# Nanobody variants against an insect FKBP domain

The target is the FKBP-type PPIase domain of the 46 kDa FK506-binding nuclear protein from Spodoptera frugiperda.

Target sequence: GKVVMVYYEGRLKQNNKMFDNCVKGPGFKFRLGSKEVISGWDVGIAGMKVGGKRKIVCPPAMAYGAKGSPPVIPPNSTLVFEVDLKNVK

Starting nanobody, numbered sequentially along the chain: EVQLVESGGGVVQPGGSLRLSCAASGFTFSDYAMYWYRQAAGIERELIARINREGPTHYVDSVKGRFTISRDNSENTMYLQMNSLRAEDTGLYYCAASLRGPPSMDIELYWGQGTLVTVSS

A model of the two together, with the target as the first chain:
């Protein structure tokens, strides 16, 4: 239920290509555990402490599944994130 | 507060070229992914291209090889270079911006007003 702010880098596991990052500025804020993000993030970020860093591997079932998220995420993609928890509210 | 203003639309012959611009204000441009959409008469607005904050680009098949999306963060401006234009490219072209990307389930887009491109002889 808490609002968290993270910096992150995201890559496709199959080719290690970065599809997005957010490593400066206001960061990426969301309410943890509220399905605002893919389930791999809600599960993988739970229990982190401020200042913590975590590598989160999200199989398709915990990411965007068979459909992907065109044009950026192909179908059936495993996503790898490096996540840096900057703030919890 | 967030404003996106497209320009560069006009009338052009088949095979011709146009360059669209999207001037952004009210947000830190370099933090946002940027998009071009188009809407032909009687059709829903369709995504045609995306450019990430760090520059990676994605295109739908119908424009690959003909259109190039780019951004200039120092000018807070995104561009769409459109080459080899066809009659089916006629439509209203919108820029859009989003802070949220692929971990988000709900992508919130801010929209411009659109610029008209007409491809006709």
């Amino acid at each position: 239920g808490k609002v968290v702010m993270v910096y992150y880098e995201g890559r496709l596991k199959q080719n290690n290509k970065m599809f997005d990052n957010c490593v400066k500025g206001p960061g990426f804020k969301f309410r943890l555990g509220s399905k605002e993000v893919i389930s791999g993030w809600d599960v993988g970020i739970a229990g982190m402490k401020v200042g913590g860093k975590r590598k989160i591997v999200c199989p398709p079932a915990m990411a965007y599944g068979a459909k992907g998220s065109p044009p950026v995420i192909p179908p059936n993609s495993t996503l790898v994130f490096e996540v840096d928890l900057k703030n919890v509210k | 507060e967030v404003q996106l203003v497209e320009s560069g639309g006009g009338v052009v012959q088949p095979g011709g070229s146009l360059r669209l611009s999207c001037a952004a204000s009210g947000f830190t441009f370099s933090d946002y992914a940027m998009y071009w959409y188009r809407q032909a008469a009687g059709i829903e607005r369709e995504l045609i291209a995306r450019i990430n904050r760090e520059g990676p680009t994605h295109y739908v098949d119908s424009v690959k090889g003909r259109f190039t999306i780019s951004r200039d963060n120092s000018e807070n401006t995104m561009y769409l270079q459109m080459n080899s234009l066809r009659a089916e490219d006629t439509g209203l072209y919108y820029c859009a911006a989003s802070l949220r990307g692929p971990p988000s389930m709900d992508i919130e887009l801010y929209w411009g007003q659109g610029t008209l491109v007409t491809v006709s002889s």

All structures and effects described here are computed rather than measured, with each variant judged at its predicted interface.

## The CDR loops and the target's aromatic pocket

Q: Arg53, in the binder's CDR2, only grazes target Tyr8, Asp20, Asn21 and Cys22. What does mutating arginine 53 to lysine do?

A: Predicted affinity holds level, and the starting design remains the running best. Lys53 makes no lasting contact, so the arginine's light touch probably contributes little in this design.

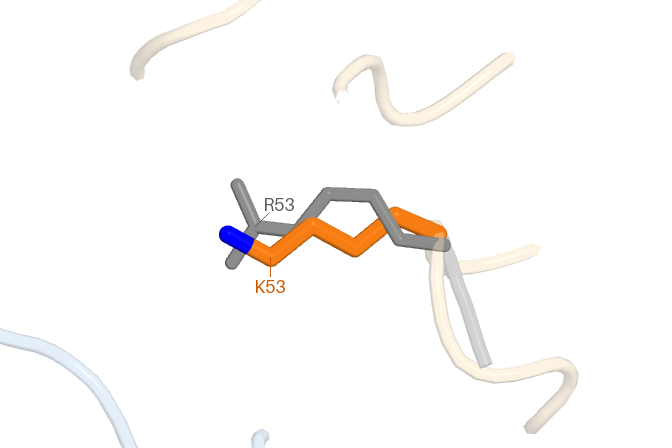
Arginine 53 to lysine, with the old side chain in gray and the new in orange; target residues, blue in other close-ups, are too distant to be drawn. Each close-up shows one of several predicted models, with close polar atoms joined by dashes; the description keeps to bonds found in a majority of the models.

Q: Met105 in CDR3 lies against target Glu36, Val37 and Ile38, with a backbone-to-backbone hydrogen bond to Glu36. How does methionine 105 to valine fare?

A: Predicted binding is about the same, and methionine stays. Val105 no longer reaches target Ile38 but keeps the other contacts, including the backbone bond, which may matter more than side-chain length.

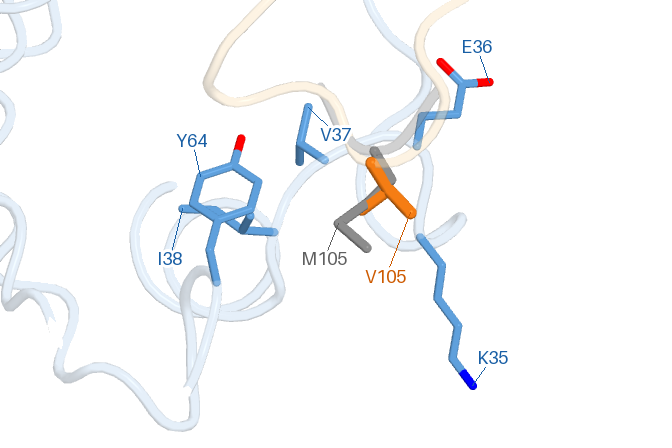
Methionine 105 to valine, beside target Glu36, Val37 and Ile38.

Q: The binder's Pro103 nestles among target Tyr8, Phe28 and Trp41, and its backbone bonds to that of Ile38. What about proline 103 to threonine?

A: Predicted affinity falls. The candidate has no reliable modelled pose, so its contacts are unknown. A polar, branched side chain plausibly suits this aromatic pocket less well than proline's rigid, nonpolar ring.

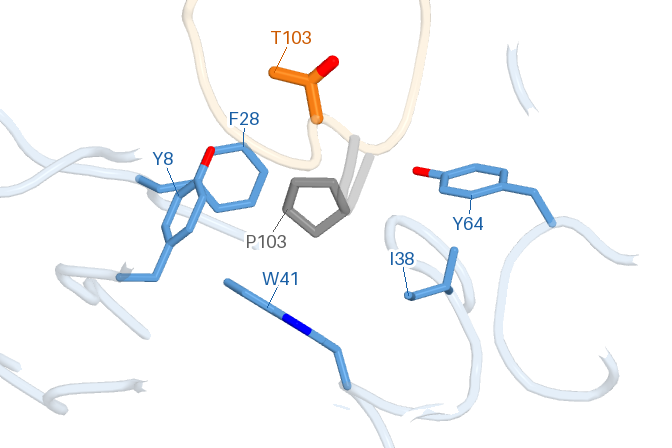
Proline 103 to threonine, overlaid on the earlier pose among target Tyr8, Phe28 and Trp41.

Q: Suppose proline 103 to tryptophan comes together with methionine 105 to arginine, replacing the binder's contacts with both the aromatic pocket and target Glu36 to Ile38?

A: This candidate is a poorer predicted binder and is dropped. Its placement is uncertain. Tryptophan may be too large for the pocket, but the effects of the two mutations cannot be separated.

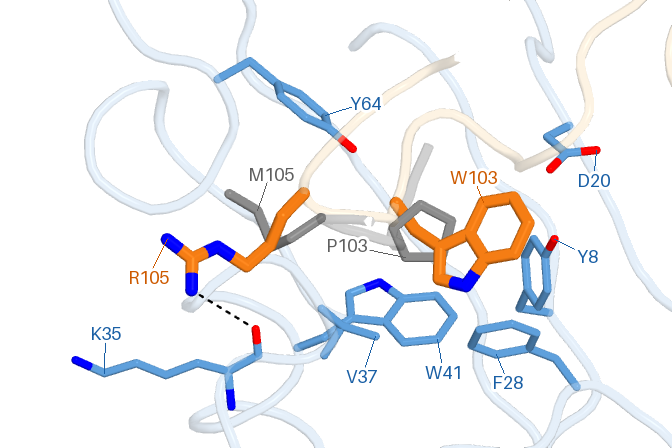
Proline 103 to tryptophan and methionine 105 to arginine, with target Tyr8, Phe28, Val37 and Trp41.

Q: Asp31 in CDR1 has no consistent contact with the target. Does aspartate 31 to glutamate change anything?

A: Predicted affinity hardly moves, so aspartate is retained. Glu31 carries the same charge on a longer arm and still does not engage the target.

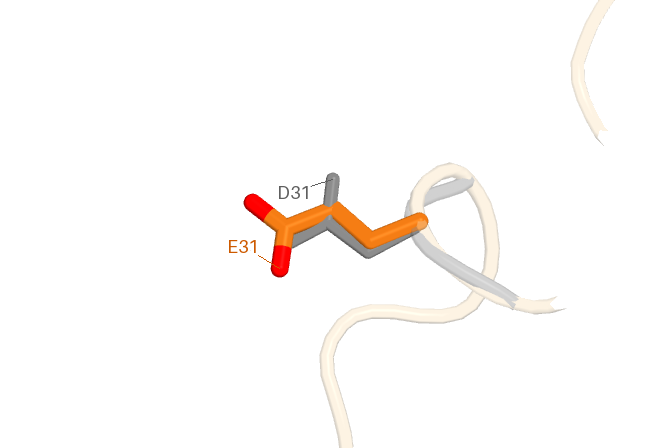
Aspartate 31 to glutamate, with no target residue near enough to draw.

Q: The binder's Pro102 rests against target Phe19, Tyr64, Val72 and Ile73, while Arg53 skims the area around target Asp20. What follows from arginine 53 to aspartate plus proline 102 to lysine?

A: The pair is predicted to diminish binding, and no dependable pose emerges. Lysine could be bringing a charge into a hydrophobic patch, or aspartate could be repelled by target Asp20. Either or both may be responsible.

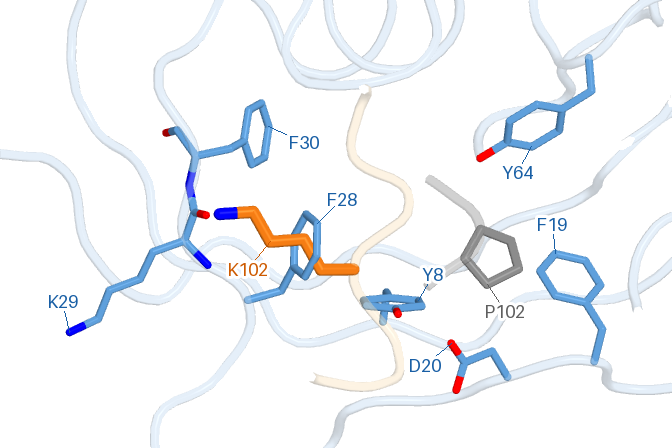
Proline 102 to lysine, overlaid on the earlier pose near target Phe19, Asp20 and Tyr64.

Q: Arg100 in CDR3 leans on target Phe28 and hydrogen-bonds to the backbone of Lys29. What happens with arginine 100 to asparagine?

A: The prediction is essentially unchanged, as is the running best. Asn100 loses those contacts without apparent cost, which suggests they add little overall.

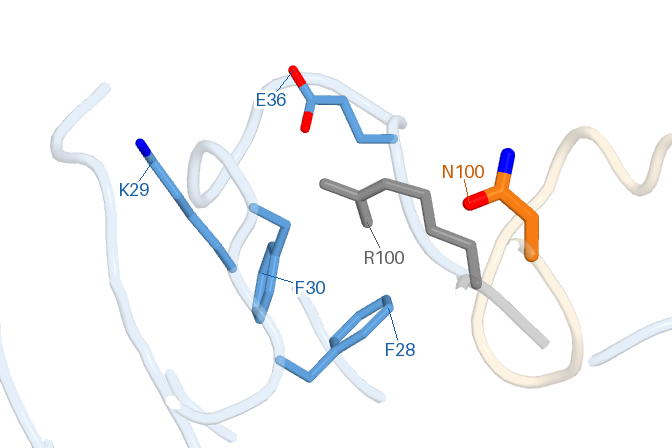
Arginine 100 to asparagine, near target Phe28, Lys29 and Glu36.

Q: In the pocket lined by target Tyr8, Phe28 and Trp41, how does the binder respond to proline 103 to phenylalanine?

A: The mutation is predicted to destabilize the complex. No trustworthy pose shows why, but phenylalanine may be too bulky, and it gives up proline's restraint on the loop backbone.

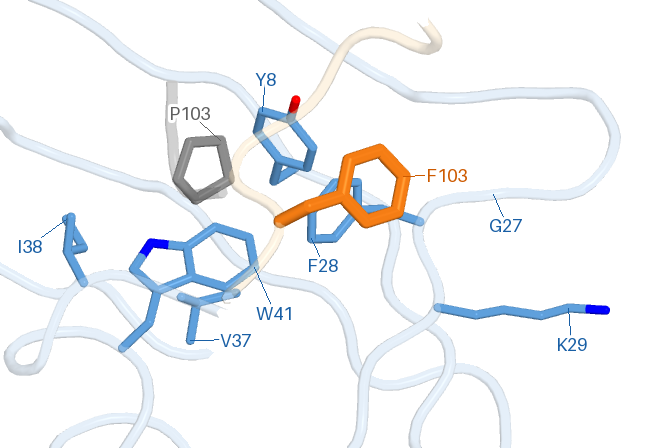
Proline 103 to phenylalanine, overlaid on the earlier pose among target Tyr8, Phe28 and Trp41.

Q: Next door, the binder's Pro102 touches target Phe19, Tyr64, Val72 and Ile73. How does proline 102 to tyrosine fare?

A: Predicted affinity rises sharply, and this candidate becomes the running best. Tyr102 keeps those contacts, reaches target Ser69 and forms a backbone hydrogen bond to target Asp20. Its broad ring probably covers the hydrophobic patch more fully, and unlike proline it has a backbone NH to donate.

Other loops gain too: binder Asp31 meets target Pro26, binder Asn52 hydrogen-bonds to target Asn21, and binder Glu54 forms a salt bridge with target Lys24.

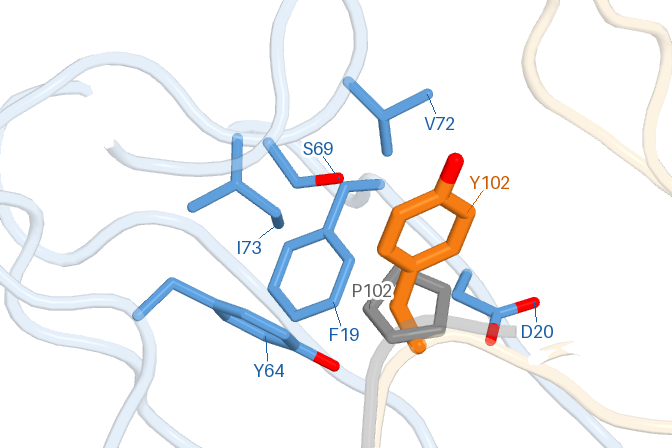
Proline 102 to tyrosine, with target Phe19, Asp20, Tyr64, Ser69, Val72 and Ile73.

Q: In the new running best, Arg50 of CDR2 forms a salt bridge with target Asp20 and bonds to the backbone of Phe19, while the binder's Pro103 still occupies the aromatic pocket. What about arginine 50 to tyrosine with proline 103 to tyrosine?

A: The result is a far poorer predicted binder, with no well-defined pose. Losing a charge pair and crowding the pocket are both plausible causes, which this candidate cannot distinguish.

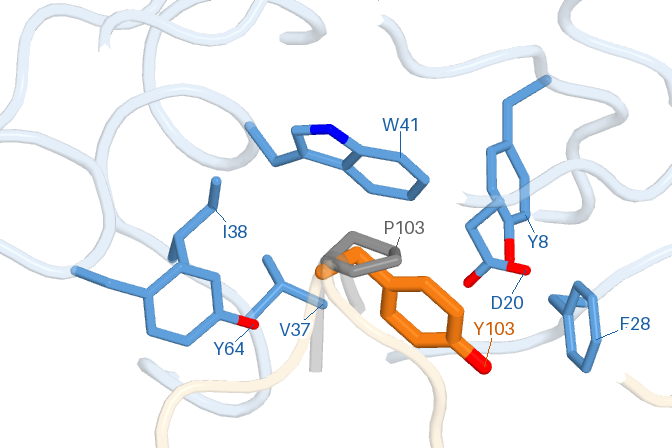
Proline 103 to tyrosine, among target Tyr8, Phe28, Ile38 and Trp41.

Q: The binder's Ser104 hydrogen-bonds through its backbone to target Tyr64. What does serine 104 to alanine do?

A: Predicted binding stays about level, and serine is kept. Ala104 touches target Phe28, while the bond to Tyr64 is no longer seen. The serine hydroxyl appears dispensable.

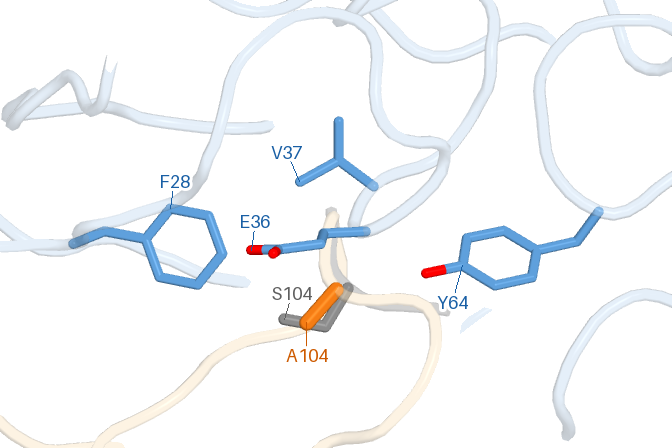
Serine 104 to alanine, near target Phe28 and Tyr64.

## CDR2 and the target stretch from Met18 to Lys24

Q: The binder's Pro56 sits against target Met18 and Phe19. What comes of proline 56 to histidine?

A: It is predicted to boost binding, and His56 joins Tyr102 in the running best. Histidine stays against target Met18 and hydrogen-bonds to its backbone, which proline's side chain cannot do.

Nearby, binder Asn52 gains a bond to the backbone of target Asn21, and binder Glu54 settles against target Asn21 and Cys22. Some contacts lapse, including a salt bridge from binder Arg53 to target Asp20, so the benefit may reflect a refitting of the whole loop.

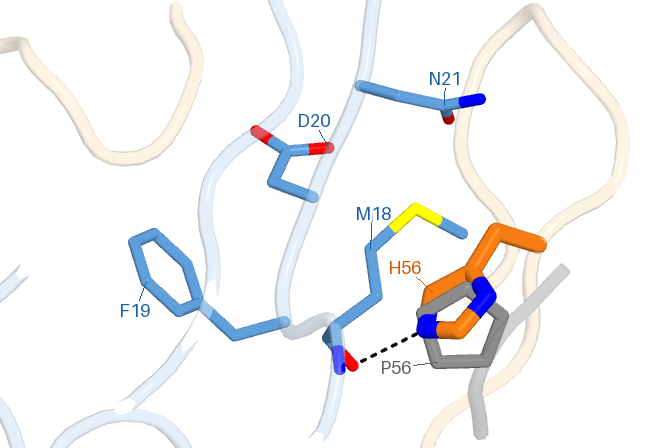
Proline 56 to histidine, beside target Met18, Phe19, Asp20 and Asn21.

Q: The binder's Glu54 now lies along target Asn21 to Lys24, hydrogen-bonding to the backbone of Val23 and Lys24. How does glutamate 54 to phenylalanine fare?

A: Predicted affinity falls steeply. Phe54 lies instead against target Cys22, Gly27 and Phe28, and the binder's Asn52, His56 and Tyr102 lose hydrogen bonds to target Asn21, Met18 and Asp20, respectively. The carboxylate probably anchors CDR2 through bonds that a phenyl ring cannot make.

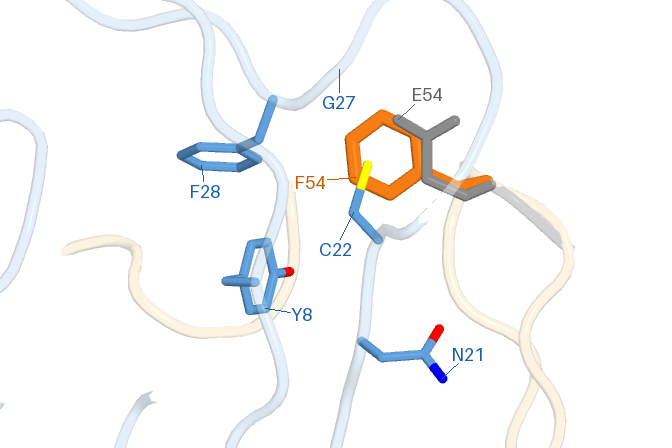
Glutamate 54 to phenylalanine, with target Cys22, Gly27 and Phe28.

## Around target Asp20 and Phe28

Q: Gly101 in CDR3 just brushes target Tyr8, Asp20, Phe28 and Tyr64. What is the effect of glycine 101 to aspartate?

A: It is predicted to destabilize the complex severely, and the binder cannot be placed with confidence. There may be little room for a side chain here, particularly an acidic one near target Asp20.

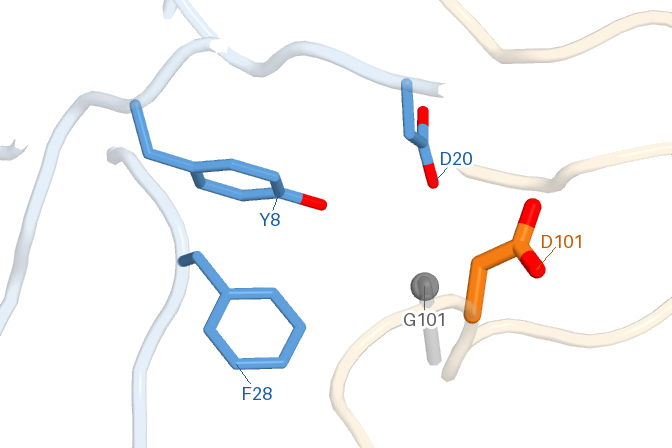
Glycine 101 to aspartate, near target Tyr8, Asp20 and Phe28.

Q: The binder's Arg50 still has its salt bridge to target Asp20. What does arginine 50 to tyrosine do on its own?

A: This candidate is a much poorer predicted binder. Tyr50 hydrogen-bonds to target Asp20, and the backbone of binder Tyr102 trades a bond to target Tyr64 for one to Tyr8. A neutral hydroxyl seems a weak substitute for the positive charge, and the ring may also nudge CDR3.

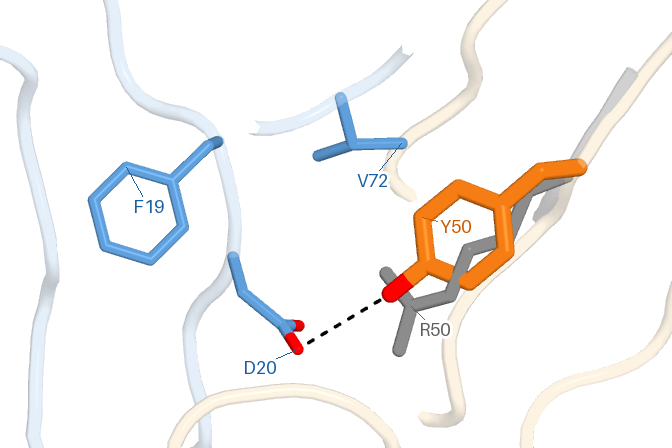
Arginine 50 to tyrosine, with target Phe19, Asp20 and Val72.

Q: Binder His56 touches target Met18 and bonds to its backbone. Binder Arg100 contacts target Phe28 and Lys29 and now forms a salt bridge with Glu36. What about histidine 56 to leucine together with arginine 100 to leucine?

A: Predicted affinity rises, and both leucines enter the running best. Leu56 spreads across target Met18, Phe19 and Asp20, whereas Leu100 scarcely reaches target Phe28. Binder His58 gains contact with target Phe19, and binder Asp31 and Glu54 regain their respective links to target Pro26 and the charge on Lys24.

Hydrophobic packing at position 56 is a plausible explanation, but neither mutation is tested alone, so the credit belongs to the pair.

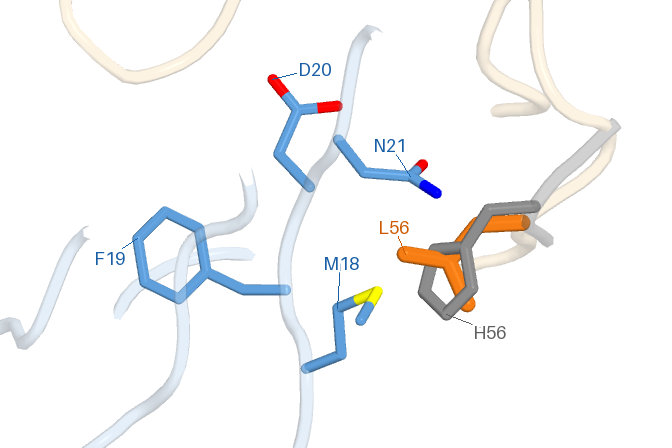
Histidine 56 to leucine, beside target Met18, Phe19 and Asp20.

Q: The binder's Gly101 remains in faint contact with target Tyr8, Asp20, Phe28 and Tyr64. How does glycine 101 to glutamate fare?

A: It is predicted to diminish binding greatly. Glu101 puts its negative charge close to target Asp20, and binder Arg53 loses its hold on target Cys22 and Gly27. Repulsion would explain both acidic candidates at this position, though so would a need for glycine's small size or flexibility.

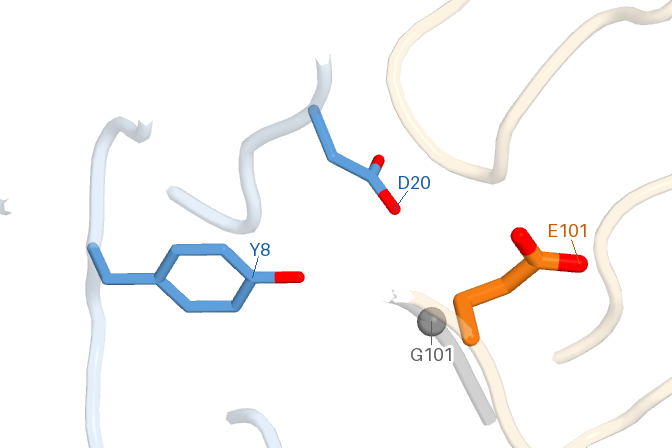
Glycine 101 to glutamate, next to target Tyr8 and Asp20.

Q: The binder's Ser104 meets the target through its backbone bond to Tyr64. What happens with serine 104 to phenylalanine?

A: Predicted affinity falls, so serine stays. Phe104 keeps that bond and adds contacts with target Phe28, Phe30, Glu36 and Val37, but binder Tyr102 loses its own bond to target Tyr64 and its contact with Ser69. Since alanine is tolerated here, the likely problem is bulk that shifts the loop.

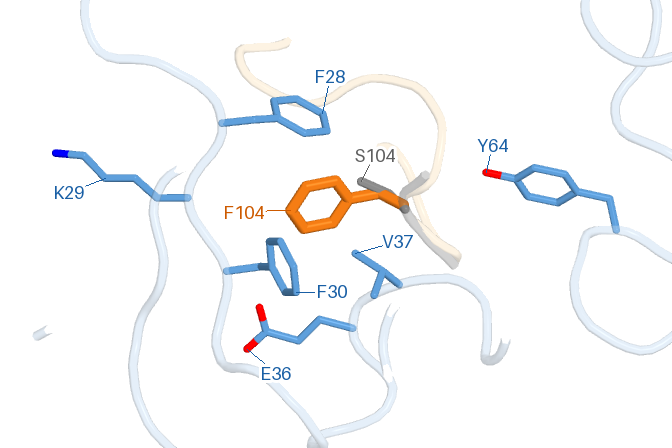
Serine 104 to phenylalanine, among target Phe28, Phe30, Glu36, Val37 and Tyr64.

## The whole interface

The best design overall carries proline 56 to leucine, arginine 100 to leucine and proline 102 to tyrosine. It is a far better predicted binder than the start, and its interface is modelled with confidence.

Final sequence: EVQLVESGGGVVQPGGSLRLSCAASGFTFSDYAMYWYRQAAGIERELIARINREGLTHYVDSVKGRFTISRDNSENTMYLQMNSLRAEDTGLYYCAASLLGYPSMDIELYWGQGTLVTVSS

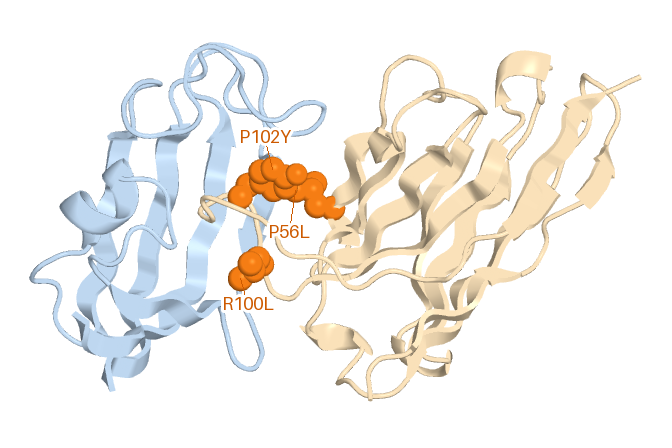
The final complex, with the target in pale blue, the binder in pale orange and the side chains that differ from the start as orange spheres.

In CDR3, the predictions favor glycine, tyrosine and proline at positions 101 to 103. Gly101 leaves space beside target Asp20. Tyr102, the only single mutation with a large predicted gain, covers the patch around target Phe19, Tyr64, Val72 and Ile73. Pro103 fits the pocket of target Tyr8, Phe28 and Trp41, and every candidate that replaces it is a poorer predicted binder. A small residue suits position 104, while either methionine or valine at 105 preserves the backbone bond to target Glu36.

In CDR2, they favor a positive Arg50 opposite target Asp20, and an acidic Glu54 that bonds to the target backbone at Val23 and Lys24. At position 56, beside target Met18, histidine is preferred to proline, and leucine does better still when paired with Leu100. Binder positions 31, 53 and 100 each tolerate a substitution in the starting design.

The predictions argue against acidic residues at 101, and against aromatic rings at 50, 54, 103 or 104. Even on this aromatic-rich target, a larger side chain appears to help only where it leaves the binder's main anchors in place.